# Substitutions in a helical minibinder against a Halococcus PemK family protein

The target is a PemK family protein from Halococcus, possibly just one domain of it: MTYQRGDVIWAVDPYRSGSNSRPWVLISNDSLPYADSEYIAMILTTKSHPGNRRLTASDWEYGGSPRTSYISPWTVGTIKHDQTRTVQGRLGVGVVEEVVGELESYIEAEESA

The starting design is a 74-residue minibinder: SKKLEKLIKKIEKLAKEFPEYADFLYDIAEGFKEMSAERALNILKNYIKAMNKSKGDKKLAKAMKKALKEVEND

Structure prediction before any mutation:
Amino acid sequence: MTYQRGDVIWAVDPYRSGSNSRPWVLISNDSLPYADSEYIAMILTTKSHPGNRRLTASDWEYGGSPRTSYISPWTVGTIKHDQTRTVQGRLGVGVVEEVVGELESYIEAEESA
Amino acid sequence: SKKLEKLIKKIEKLAKEFPEYADFLYDIAEGFKEMSAERALNILKNYIKAMNKSKGDKKLAKAMKKALKEVEND
Repeated sequence: MTYQRGDVIWAVDPYRSGSNSRPWVLISNDSLPYADSEYIAMILTTKSHPGNRRLTASDWEYGGSPRTSYISPWTVGTIKHDQTRTVQGRLGVGVVEEVVGELESYIEAEESA
Repeated sequence: SKKLEKLIKKIEKLAKEFPEYADFLYDIAEGFKEMSAERALNILKNYIKAMNKSKGDKKLAKAMKKALKEVEND
């Protein structure tokens, strides 16, 4: 396994027919039961829908986006390693934690004191 | 610019040569159409670095490096 949390990778979309790939940011850690062959990931998109997180040059540890790109924190999927094609770069830990926190805010249960 | 157009054409040619990476390479080519040659060359250098770190894209990384060199030496 060659990809890490924060990597932006191009992988075949598991929900569409054909072999077309698109970019995903990996958000899962090594505790995932099949972490040696699977990732949990969020899509990158060029669309600026409300709630999408716009990426800037400072968000990238290395690599980058040739077009203005956004992370969609609620558009989550499981990507198998054999569906991956190549790496575009790696996002910094700050933006990854931010979008993971955004996802958590949509799914965590409210607790009573 | 003529340098940028040459770079875009080389990336599109690579997309045909490496069909498993075509979506990625065409996305790069499309994005380069709206930026300076200097910025496009820097982005390409960063992609080569990313591929070398992954150890999974040696043939593509080598081809992209060749394309970069050919445009820079023009």

The binder meets the target mainly through helices 2 and 3. Helix 2 lies against the target's strand residues W10, S21, R85, T86 and Q88 and forms a salt bridge with its R67, while helix 3 runs along the target's loop at Y62, G63 and G64. All structures here, and all verdicts on whether binding rises, falls or holds, come from computation rather than measurement.

## 1. F to L at position 24

The binder's F24, in helix 2, rests against target W10, T86 and Q88. With leucine there, the bond with the target is predicted to be weaker than in the starting design. No reliable pose emerges, but a smaller, nonaromatic side chain probably fills this spot less well.

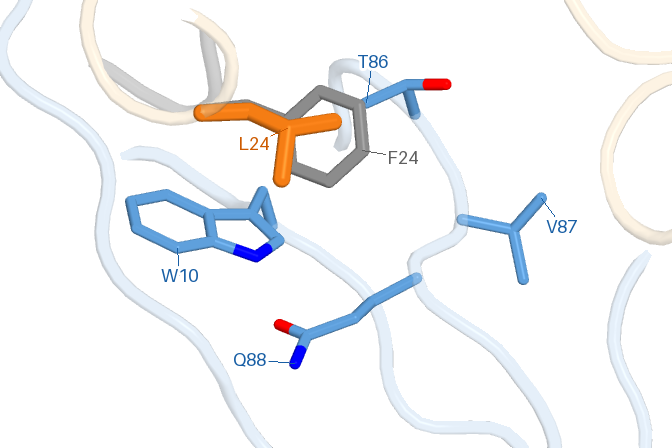
F to L at position 24 near target W10, T86 and Q88, with the old side chain gray, the new one orange and target residues blue. Only one of the repeated predictions is pictured each time, with dashes for its possible hydrogen bonds; the description keeps to bonds found in a majority of the models.

## 2. D to F at position 23

D23 in the binder's helix 2 touches target W10 and N20 and hydrogen-bonds to S21, including its backbone. If it becomes phenylalanine, the complex is expected to form about as readily. The ring lies against target W10, S19 and N20, so added packing may offset the lost hydrogen bonds.

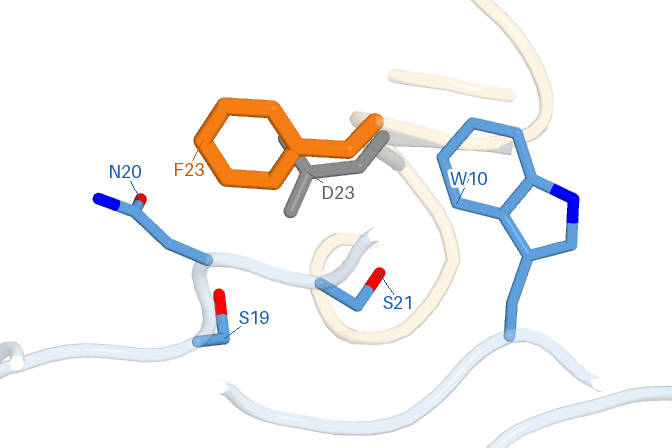
D to F at position 23, beside target W10, S19, N20 and S21.

## 3. D to T at position 23, F to R at position 24, Y to D at position 47

These substitutions replace both binder residues just discussed, plus Y47 in helix 3, which contacts target G63, G64 and Q88 and hydrogen-bonds to the G64 backbone. The variant is predicted to lose a great deal of affinity, and it cannot be placed with confidence. Exchanging two interface rings for charges is a plausible cause, though the three effects cannot be separated.

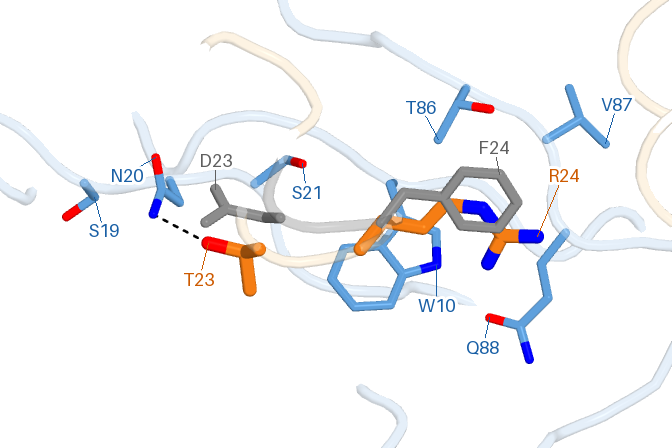
F to R at position 24 and D to T at position 23, near target W10, S21, T86 and Q88.

## 4. L to V at position 60

The binder's L60, in helix 4, only grazes target T86. Following the switch to valine, the target is predicted to be bound less well, and the pose is uncertain. So faint a contact explains little, but valine's shorter reach and lower helix propensity could matter.

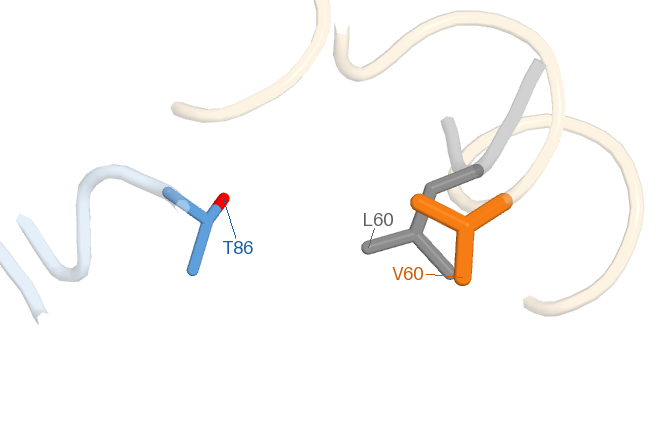
L to V at position 60, beside target T86.

## 5. D to M at position 57

D57, also in the binder's helix 4, has no consistent target contact at this stage. In the methionine variant, the modelled bond with the target is weaker. With no dependable pose, the contacts offer no explanation.

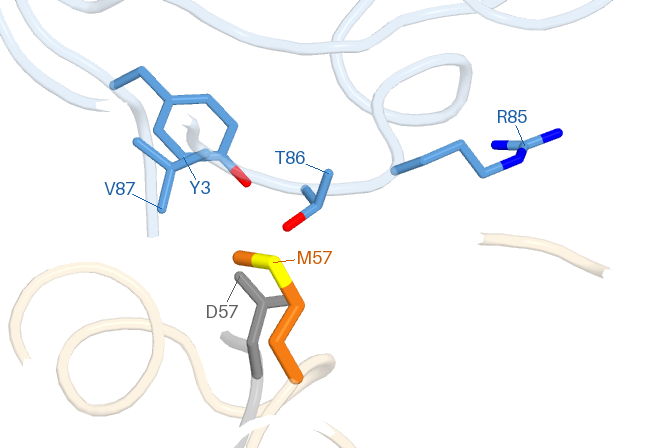
D to M at position 57, near target Y3, R85, T86 and V87.

## 6. D to F at position 57

If the same binder aspartate becomes phenylalanine, the complex is expected to form far less readily. Again the placement is unresolved. A rigid ring may be harder to accommodate here than flexible methionine.

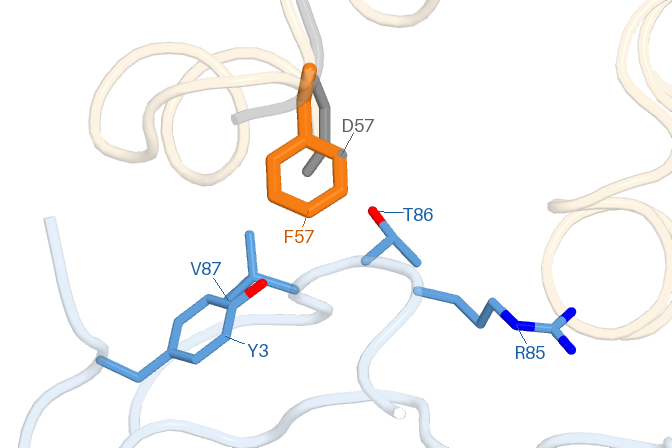
D to F at position 57, near target Y3, R85, T86 and V87.

## 7. D to Y at position 57

Tyrosine offers a ring with a polar hydroxyl in place of the binder's D57. This variant is predicted to lose much of its affinity, and it too lacks a trustworthy pose. Together, the three replacements suggest that the position dislikes bulk or benefits from a short polar side chain.

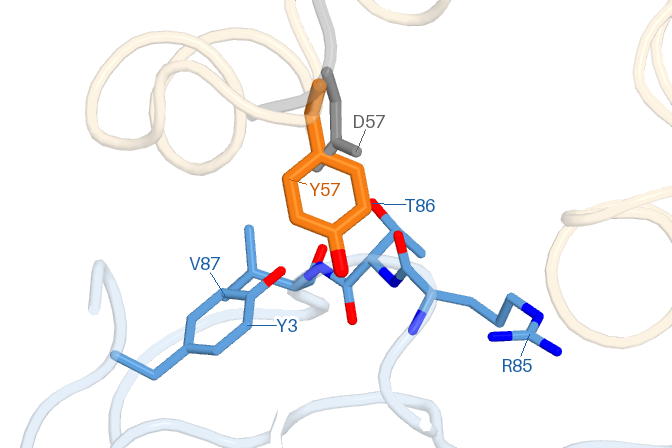
D to Y at position 57, laid onto the earlier design's pose near target Y3, R85, T86 and V87.

## 8. A to S at position 50

A50 in the binder's helix 3 sits against target Y62. With serine, the target is computed to be bound about as well as before. The Y62 contact persists, presumably because serine is nearly as small.

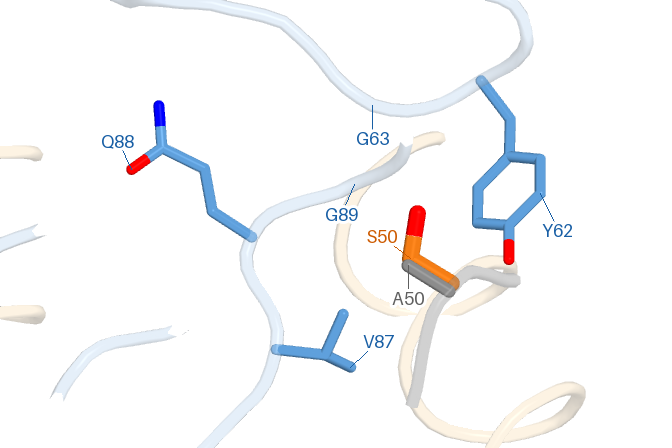
A to S at position 50, near target Y62, G63 and V87.

## 9. G to Y at position 31

The binder's G31, in helix 2, brushes target P66 and R67. In the tyrosine variant, the predicted bond is weaker and no convincing pose appears. A large ring might crowd the target's loop.

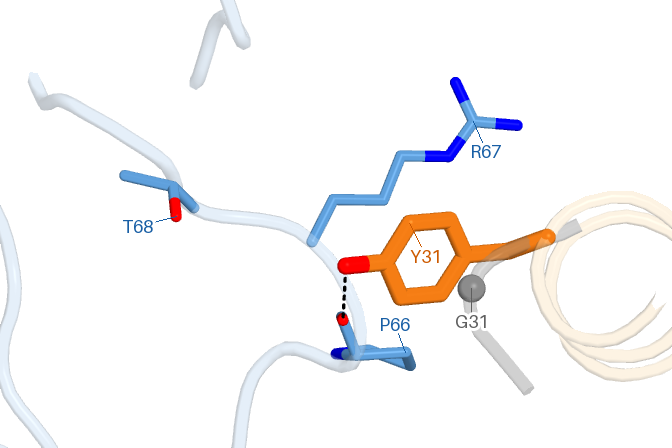
G to Y at position 31, beside target P66, R67 and T68.

## 10. G to S at position 31

Serine is a much smaller addition at the same binder glycine. The complex is expected to form less readily, again without a clear pose. Since both sizes fare worse, there may be little room for any side chain here.

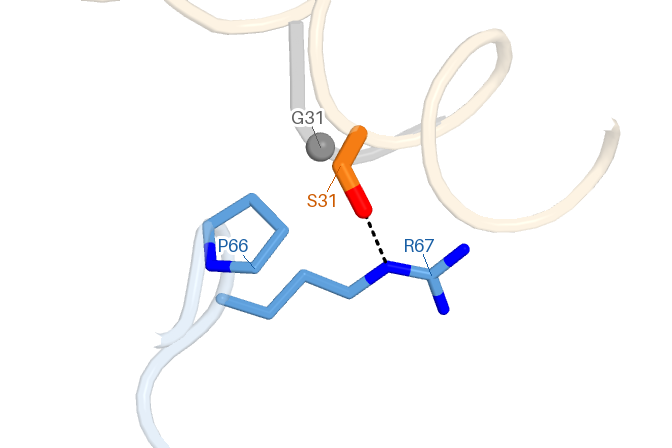
G to S at position 31, beside target P66 and R67.

## 11. I to V at position 28

I28 in the binder's helix 2 makes only marginal contact with target P66. The valine variant is predicted to gain affinity and becomes the current lead. Valine still just skims P66, while binder D23 adds packing against target S21. Losing one carbon may let the helix settle differently, though the local contacts don't explain the gain.

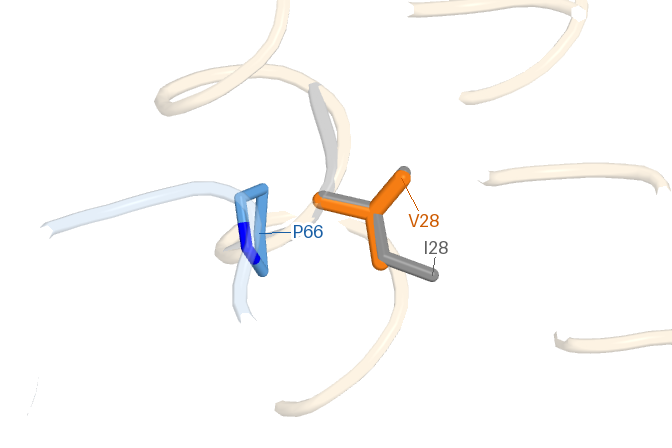
I to V at position 28, beside target P66.

## 12. Y to F at position 47

The binder's Y47 lies on target G63, G64 and Q88, with a hydrogen bond to the G64 backbone. Following the substitution, the target is predicted to be bound better than by the current lead, so F47 is carried forward.

The ring now contacts target G64, P66 and Q88. Elsewhere, binder S54 gains contact with target V87, and binder D57 loses the packing and hydrogen bond it had acquired with target T86. Nonpolar contact with proline seems to be worth more here than the hydroxyl.

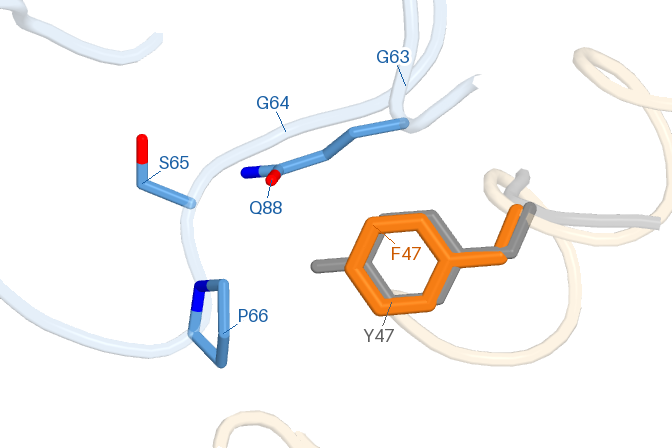
Y to F at position 47, near target G63, G64, P66 and Q88.

## 13. D to F at position 27

D27 in the binder's helix 2 touches target W10 and forms the salt bridge with R67. In the phenylalanine variant, the computed bond is stronger than in the current lead, and the substitution stays. The ring nestles among target W10, T46, P66 and R67. Exposed salt bridges often contribute little because water competes for both charges, so covering this broader surface probably more than compensates.

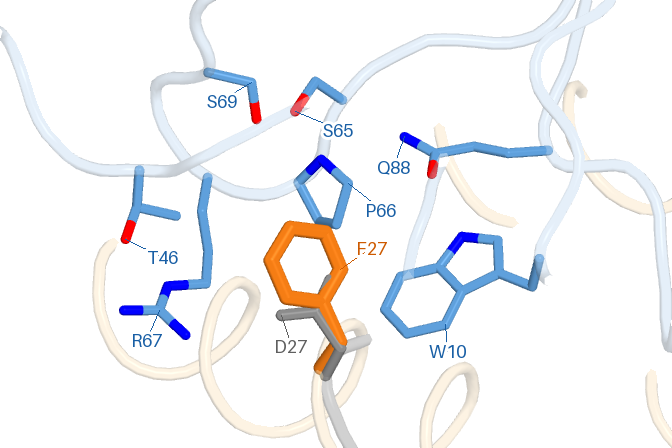
D to F at position 27, among target W10, T46, P66 and R67.

## 14. S to F at position 54

S54, in the binder's loop after helix 3, contacts target V87. If it becomes phenylalanine, the complex is expected to form about as readily, leaving the current lead unchanged. The ring reaches target Y3 as well as V87, so there appears to be room, but that packing brings no clear benefit.

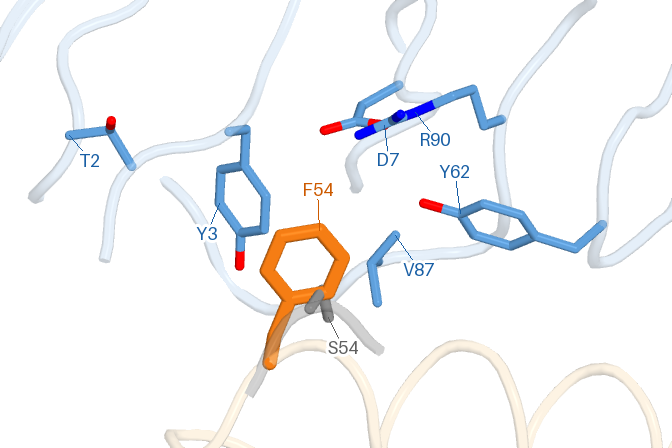
S to F at position 54, near target Y3, D7, V87 and R90.

## 15. F to W at position 24, E to R at position 30, N to M at position 46

In the binder's helix 2, F24 contacts target W10, T86 and Q88, and E30 touches R67. Binder N46, in helix 3, rests on target G63. The triple variant is predicted to lose affinity and is dropped.

Binder W24 keeps target W10 and T86 but loses Q88, R30 puts a positive charge beside target R67, and M46 covers target G63 and G64. Repulsion or a poorer ring fit could be responsible, but neither is tested alone.

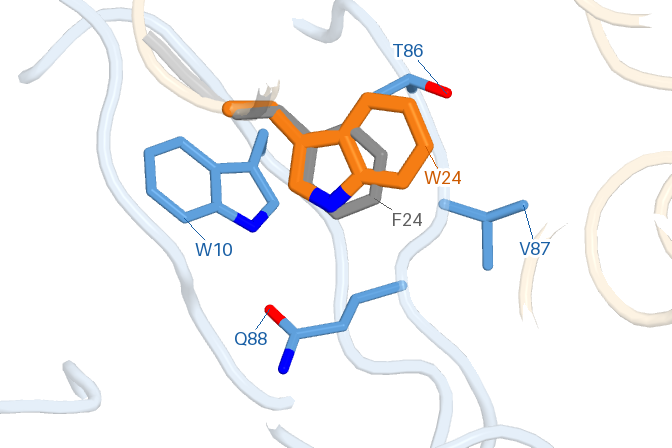
F to W at position 24, near target W10, T86 and Q88.

## 16. E to V at position 20, F to L at position 32, N to V at position 46

In the binder's helix 2, E20 lightly touches target R85 and F32 lies against P66, while binder N46 contacts target G63. With all three substitutions, the target is predicted to be bound about as well as by the current lead, which stands.

Binder V20 packs against target R85, L32 has no lasting target contact, and V46 stays on target G63. Gains and losses may cancel, or each may be small.

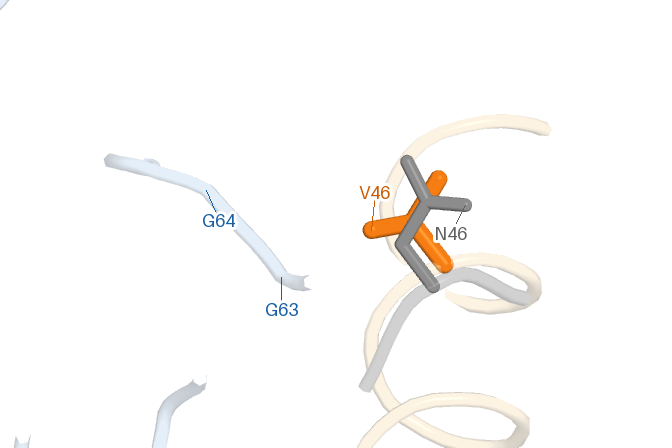
N to V at position 46, beside target G63 and G64.

## 17. I to L at position 43

The binder's I43, in helix 3, grazes target S65 and P66. In the leucine variant, the modelled bond is stronger, making it the current lead. L43 packs properly against target G64 and P66. The two side chains are the same size, but leucine branches farther from the backbone, which likely helps it reach the loop.

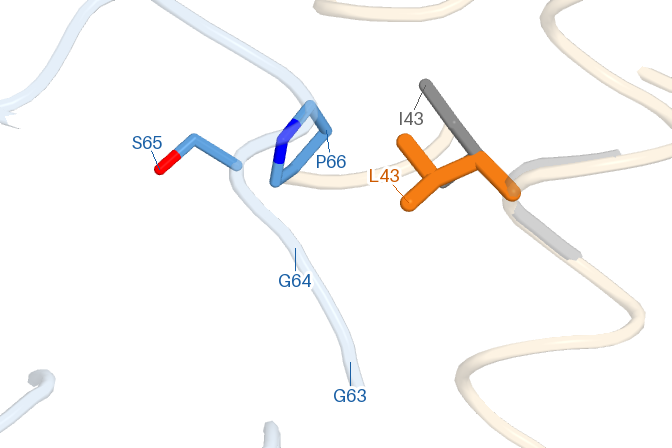
I to L at position 43, beside target G64, S65 and P66.

## 18. M to N at position 51, S to Y at position 54, D to N at position 57

In the current lead, M51 of helix 3 contacts target V87, loop residue S54 skims target Y3 and V87, and D57 again touches and hydrogen-bonds to target T86. With these substitutions, the complex is expected to form more readily, and all three are kept.

Binder N51 stays against target V87 and hydrogen-bonds to its backbone and to T86. Binder Y54 packs against target M1, Y3 and V87 and hydrogen-bonds to D7 and R90. Binder N57 touches and hydrogen-bonds to target Y3.

This polar network plausibly explains the gain. Tyrosine's hydroxyl offers bonds that phenylalanine could not in step 14, and asparagine keeps position 57 short and polar. Still, no single substitution can be credited.

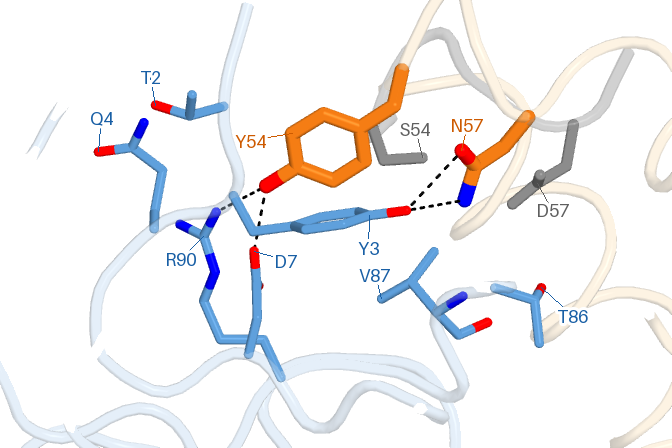
S to Y at position 54 and D to N at position 57, near target Y3, D7, T86, V87 and R90.

## 19. N to S at position 46

The binder's N46 still rests on target G63. The serine variant is predicted to keep roughly the affinity of the current lead and is not adopted.

Serine retains that contact and hydrogen-bonds to the G63 backbone. Binder F47 shifts from target G64 to G63, binder A50 reaches target V87, and binder N57 bonds to the target's R85 backbone, but binder N51 loses its bond to target T86. These exchanges apparently balance.

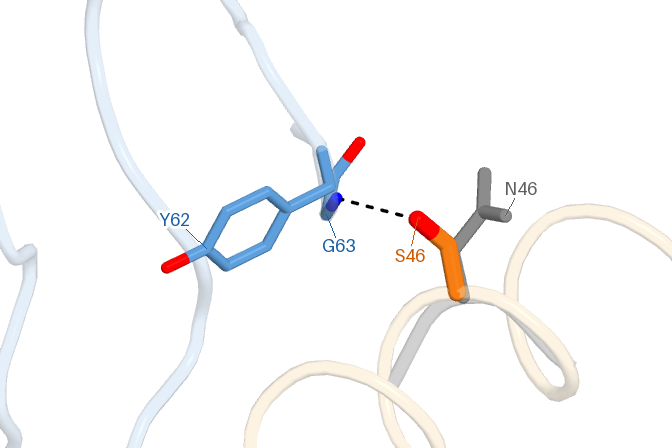
N to S at position 46, beside target Y62 and G63.

## What this target wants from a binder

The best design overall comes from step 18, with a confidently modelled interface and far better predicted binding than the start: SKKLEKLIKKIEKLAKEFPEYADFLYFVAEGFKEMSAERALNLLKNFIKANNKYKGNKKLAKAMKKALKEVEND

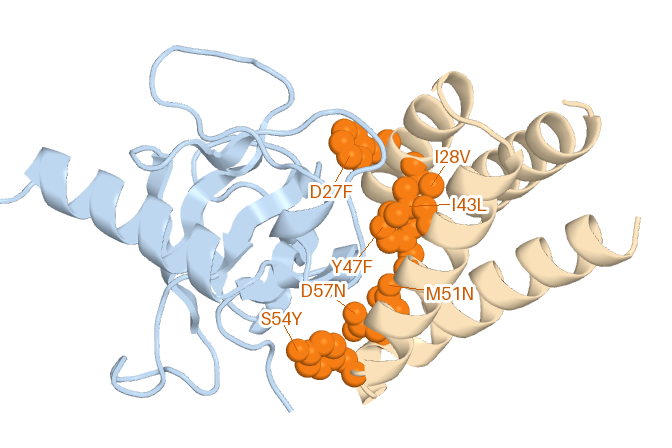
The whole final complex, with the target pale blue, the binder pale orange and side chains that differ from the start as orange spheres.

The predictions favor a nonpolar center, with binder F24 against target W10, T86 and Q88, F27 between target W10 and the P66 loop, and L43 and F47 along target G64 and P66. Valine is preferred to isoleucine at binder position 28, glycine does best at 31, and leucine beats valine at 60.

Toward the target's N terminus and its T86 to R90 strand, they favor side chains that both pack and hydrogen-bond, with binder N51, Y54 and N57 supported as a set. Binder positions 23, 46 and 50 tolerate some variation.

The predictions argue against leucine at binder position 24, added side chains at 31 and bulky residues at 57. Charges replacing the central rings, or a positive charge beside target R67, also look unfavorable, though that evidence comes only from combined substitutions.